The target is a HugZ family protein from Paenibacillus: MNVKSVDAAALKHNCKQLIGSMKSLFLSTISLDGTPFLSYAPYVEHNGKVYVYLSQMAEHYRNLEANRAVDVMLAADEATTKNMFARERARFKGTAINVGNSGYEQVFSKFEEKFGAPTFNMLRKLDFSLFELTLTTGRYVVGFGQAFDVDFTGDYFEHVNRDAHGAGAKQANR

The starting design is an 80-residue minibinder: SDDEPDTPEDKAENAENAKDTPENRQARALFEAIMRKQGVPVNPGLVEEWSPEEKERHQRRLRKLFRRFRRAFMKYLAKQ

The binder's second helix and the following loop meet target Leu54, Ser55, Met57, Ala58, His60, Leu123 and Phe128. Its third helix runs from target Met57 past loop residues Leu126 and Asp127 to a helix bearing Lys125, Met122 and Pro118. All structures and outcomes here come from computer prediction and scoring of the interface, with no experiment to confirm them. Each design is compared with the parent sequence, the best one so far.

Binder His58, in the third helix, rests against target Met57. What does H58L do?

It is predicted to impair binding greatly. Leucine still touches Met57, but binder Val40 loses target Ala58. Histidine's shape or polarity may help position the neighboring loop.

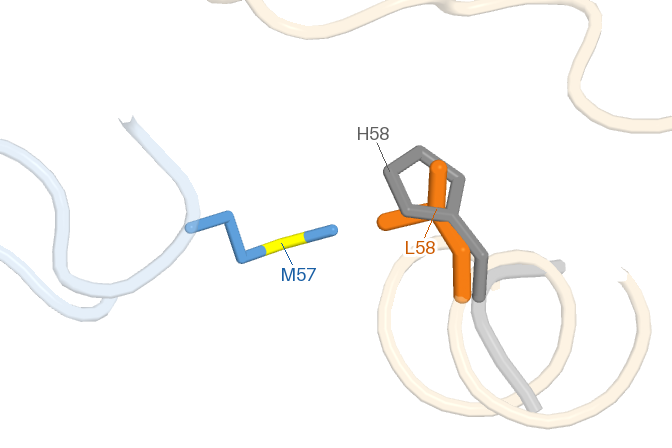
H58L is shown with the old side chain in gray, the new one in orange and target Met57 in blue. Each close-up shows one of several predicted models, with close polar atoms joined by dashes; the text goes by what most predictions agree on, which may be fewer bonds.

In the same helix, binder Arg61 lies against target Met57 and forms a salt bridge with Asp127. How does R61Y fare?

This design is far inferior by the score. Tyrosine touches both residues and hydrogen-bonds to Asp127, yet binder Met35 and Leu65 lose Met57. The ring probably disturbs the packing around that methionine.

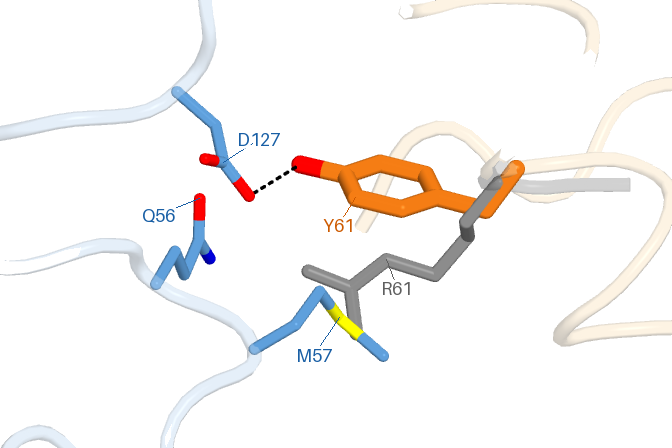
R61Y is shown beside target Gln56, Met57 and Asp127.

What if R61K puts another positive side chain in place of the arginine touching target Met57 and Asp127?

The score is essentially unchanged, and the parent sequence keeps arginine. Lysine holds the Met57 contact without the salt bridge, suggesting that a flexible chain matters more here than the charge pair.

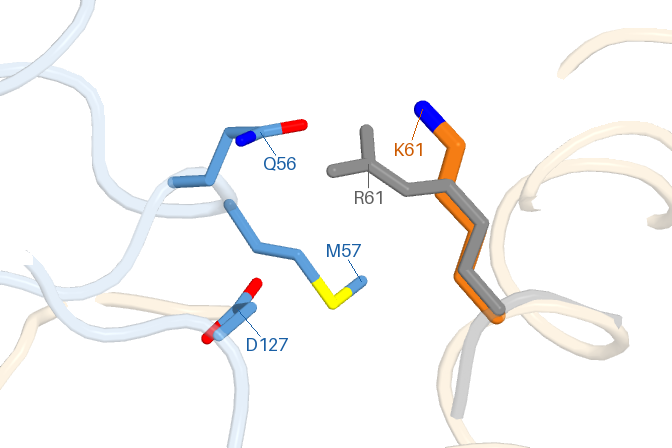
R61K appears with target Gln56, Met57 and Asp127.

Binder Val40 sits in a loop against target Met57 and Ala58. What follows from V40L?

The mutation is strongly disfavored by the calculation. The model gives no reliable placement, so new contacts cannot be read. Possibly the space suits only a short side chain.

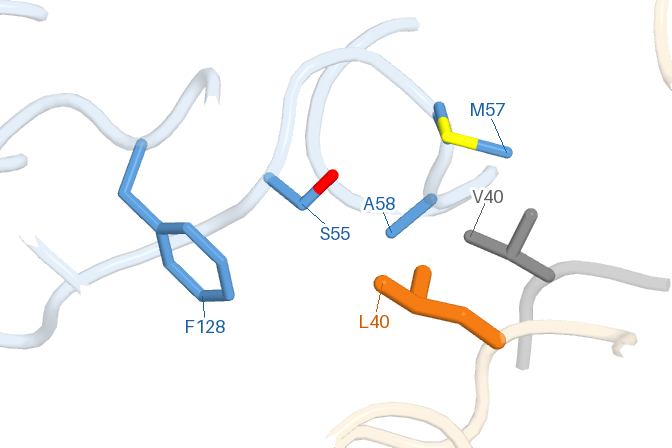
V40L is drawn with target Ser55, Met57, Ala58 and Phe128.

Binder Phe73, late in the third helix, leans on target Met122. What is the effect of F73D?

The design is much less likely to bind, by the model. Aspartate hardly reaches Met122, and the likely cost is trading a broad hydrophobic contact for a charge beside a nonpolar side chain.

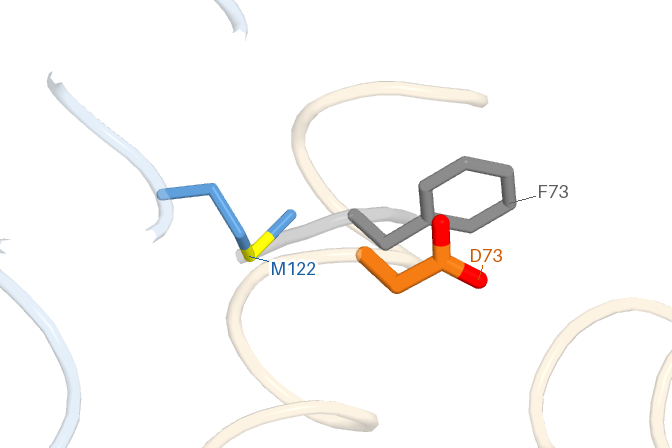
F73D is shown next to target Met122.

How does R61F, replacing the binder arginine that spans target Met57 and Asp127, compare with the parent sequence?

It is computed to be highly unfavorable. Phenylalanine touches only Met57, which binder Met35 and Leu65 lose, as they do with tyrosine. The shared pattern points to the rigid, bulky ring as the trouble.

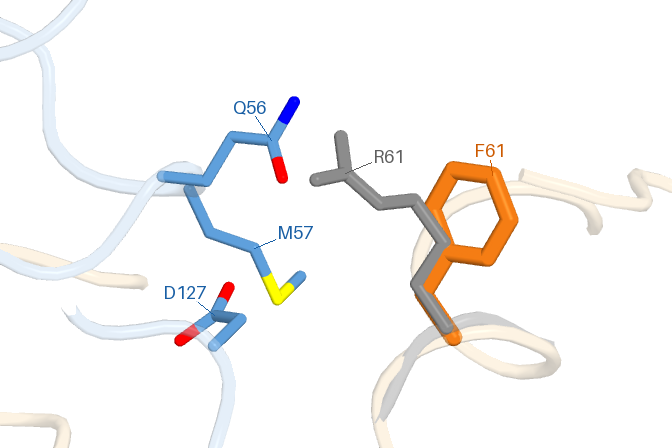
R61F is seen with target Gln56, Met57 and Asp127.

V40W puts tryptophan where the binder's loop valine meets target Met57 and Ala58. What happens?

The calculation heavily disfavors it, and the modelled arrangement is too uncertain to interpret. With leucine and tryptophan both faring poorly, limited room is a plausible explanation.

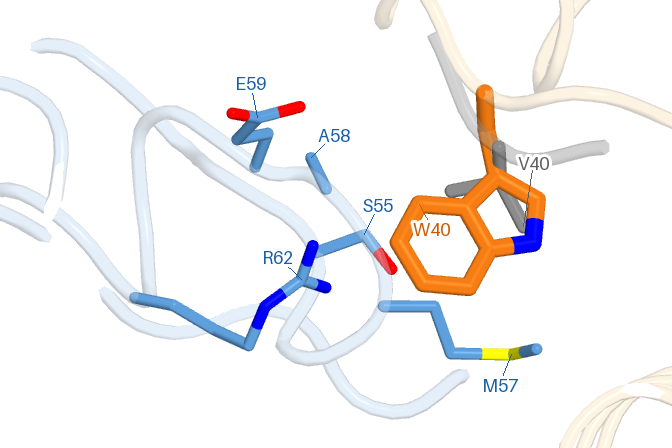
V40W appears among target Ser55, Met57, Ala58, Glu59 and Arg62.

Binder Leu65, in the third helix, contacts target Met57, Leu126 and Asp127. Does moving its branch point with L65I matter?

Yes, a large impairment of binding is predicted. Isoleucine keeps the same partners, and binder Phe31 and Ile34 even gain target Leu126, so the contacts do not explain the result. Branching next to the backbone may suit this helix less well.

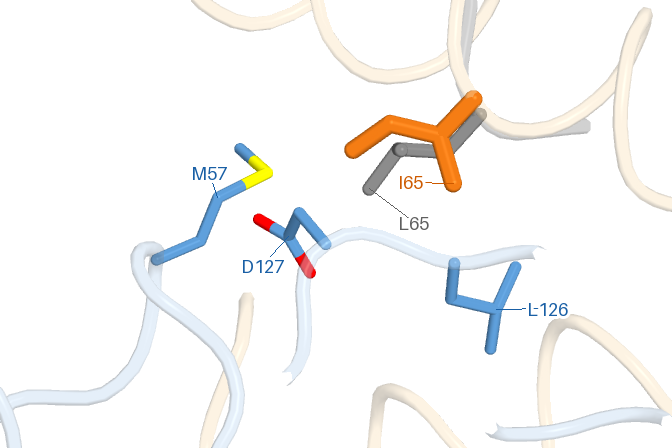
L65I is drawn with target Met57, Leu126 and Asp127.

A turn farther along, binder Phe69 lies across target Met122 and Leu126. What comes of F69L?

It is predicted to improve binding, and F69L enters the parent sequence. Leucine keeps Leu126 and gives up Met122. A smaller side chain may let the helix settle more comfortably, though the contacts alone do not show why.

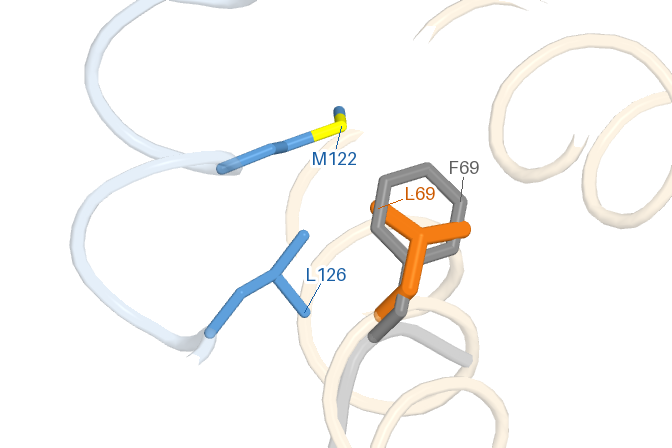
F69L is shown with target Met122 and Leu126.

Binder Lys37, in the second helix, only grazes Tyr40 on a target strand. How does K37Q turn out?

This design is superior by the score, so the parent sequence now carries K37Q/F69L. Glutamine rests against Tyr40 and hydrogen-bonds to its backbone, while binder Met35 loses target Met57. The neutral amide seems to add an anchor that outweighs that loss.

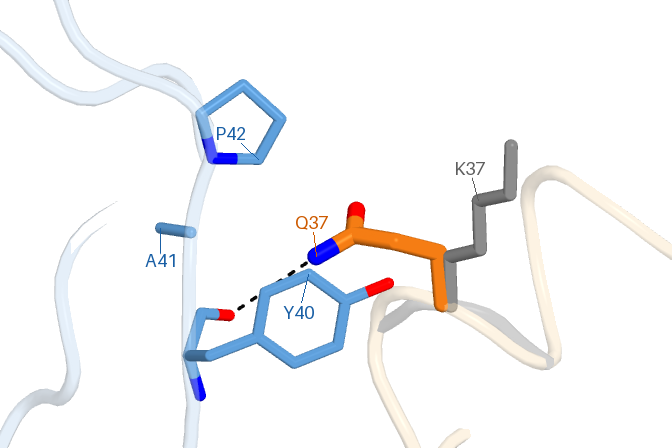
K37Q appears beside target Tyr40, Ala41 and Pro42.

Neighboring binder Gln38 touches target Leu54, Ser55 and Phe128, and hydrogen-bonds to His60 and the Ser55 backbone. What does Q38V change?

Binding becomes far less likely, by the model. Valine retains only Phe128. Binder Ile34 loses Phe128 and Gln37 loses its hydrogen bond, although binder Arg68 gains target Lys125. Short and nonpolar, valine cannot supply the bonds that apparently hold this end of the helix in place.

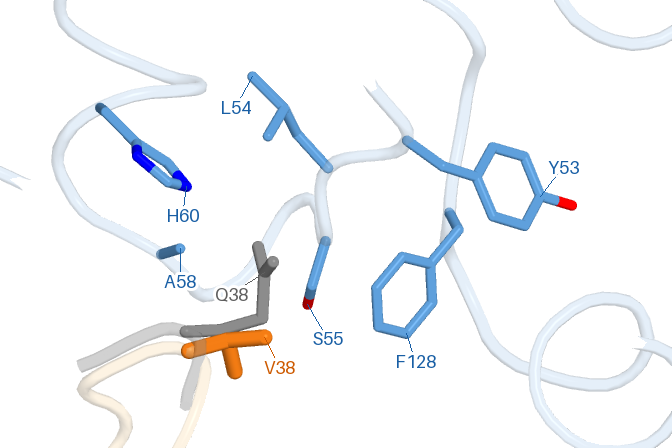
Q38V is drawn among target Tyr53, Leu54, Ser55, Ala58, His60 and Phe128.

Binder Gln37 contacts target Tyr40 and bonds to its backbone. What is the result of Q37F?

The mutation is computed to be unfavorable. Phenylalanine meets target Pro42 and Phe128 instead, and binder Ile34 gains target Leu126. The added hydrophobic contact seems not to repay the lost backbone hydrogen bond.

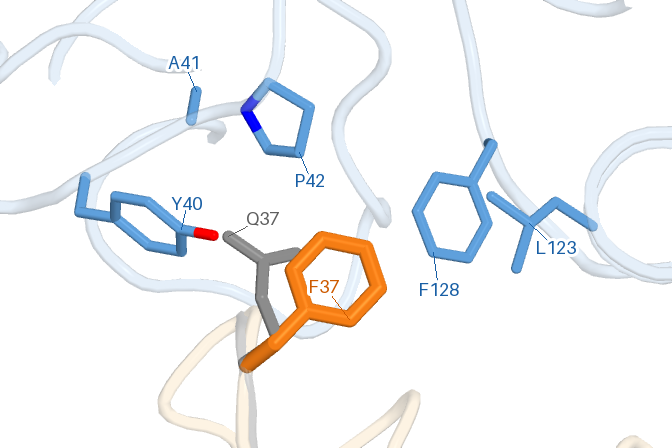
Q37F is shown with target Tyr40, Ala41, Pro42, Leu123 and Phe128.

Binder Arg68, in the third helix, just brushes target Lys125 and Leu126. Where does R68K stand?

It is about level by the score and is not carried forward. Lysine is similarly peripheral, which probably explains the tolerance. Elsewhere, binder Leu69 gains target Met122, and binder Arg61 loses its salt bridge to Asp127.

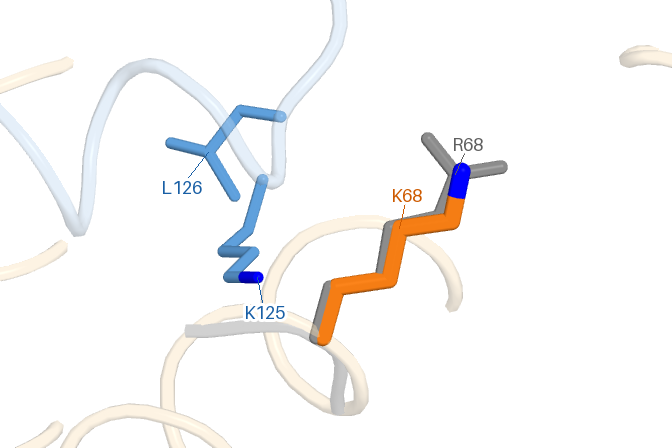
R68K appears near target Lys125 and Leu126.

Binder Ile34, in the second helix, sits against target Leu123 and Phe128. What does shortening it with I34V do?

Predicted binding hardly moves, and isoleucine stays. Valine reaches both partners, while binder Met35 regains target Met57. The extra carbon of isoleucine appears dispensable.

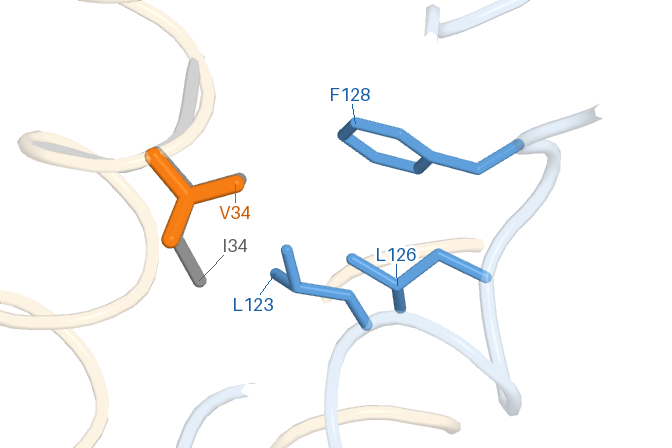
I34V is drawn with target Leu123, Leu126 and Phe128.

And what if I34L reshapes that same side chain facing target Leu123 and Phe128?

The calculation has no clear preference, leaving the parent sequence as it is. Leucine keeps Leu123 but not Phe128, so an aliphatic contact with Leu123 may be enough here.

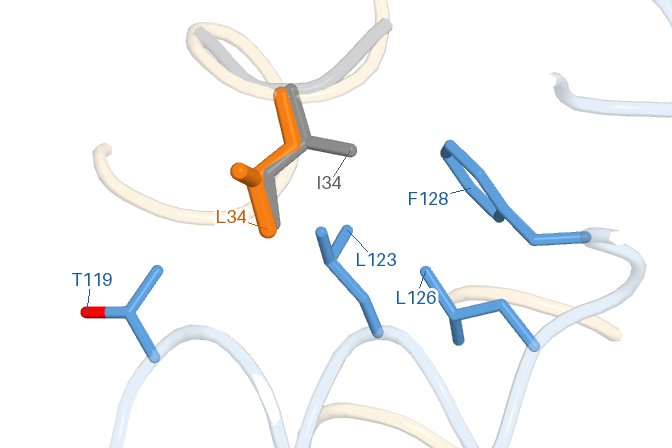
I34L is shown among target Thr119, Leu123, Leu126 and Phe128.

Binder Arg61 touches target Met57 and pairs with Asp127 in the parent sequence. How does the uncharged replacement R61M perform?

It is computed to be roughly neutral, and arginine is retained. Methionine touches Met57 with no salt bridge. Together with lysine and the two aromatics, this suggests that the position needs a slender, flexible chain, with charge optional.

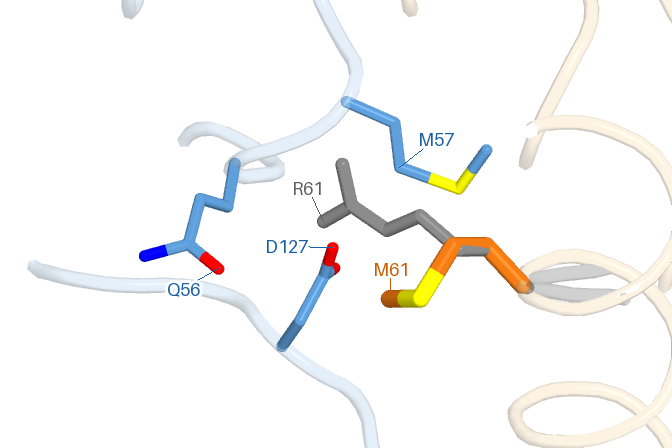
R61M appears with target Gln56, Met57 and Asp127.

The best design overall carries K37Q/F69L, is far superior to the start by the score, and has a confidently predicted interface: SDDEPDTPEDKAENAENAKDTPENRQARALFEAIMRQQGVPVNPGLVEEWSPEEKERHQRRLRKLFRRLRRAFMKYLAKQ

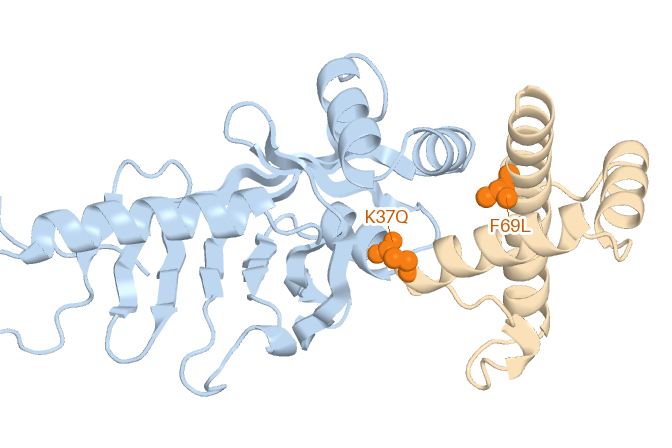
The whole final complex shows the target in pale blue and the binder in pale orange, with the K37Q/F69L side chains as orange spheres.

Against this target, the predictions favor polar anchors set beside closely fitted hydrophobic contacts. Glutamines at binder positions 37 and 38 supply the anchors, the first bonding to the backbone of target Tyr40 and the second to His60 and the backbone of Ser55. Target Met57 is surrounded by binder Val40, His58, Arg61, Leu62 and Leu65. Here the model prefers compact valine at 40, histidine at 58 and leucine at 65, and accepts arginine, lysine or methionine at 61. Farther along, it favors binder Leu69 against target Leu126 and Phe73 against Met122, with the untested binder Tyr76 covering Pro118 and Met122. Binder position 34 takes isoleucine, valine or leucine, and 68 takes arginine or lysine.

The binder changes to avoid, by these predictions, are aromatic rings at 61, larger residues at 40, leucine at 58, isoleucine at 65, aspartate at 73, and hydrophobic replacements for either anchoring glutamine.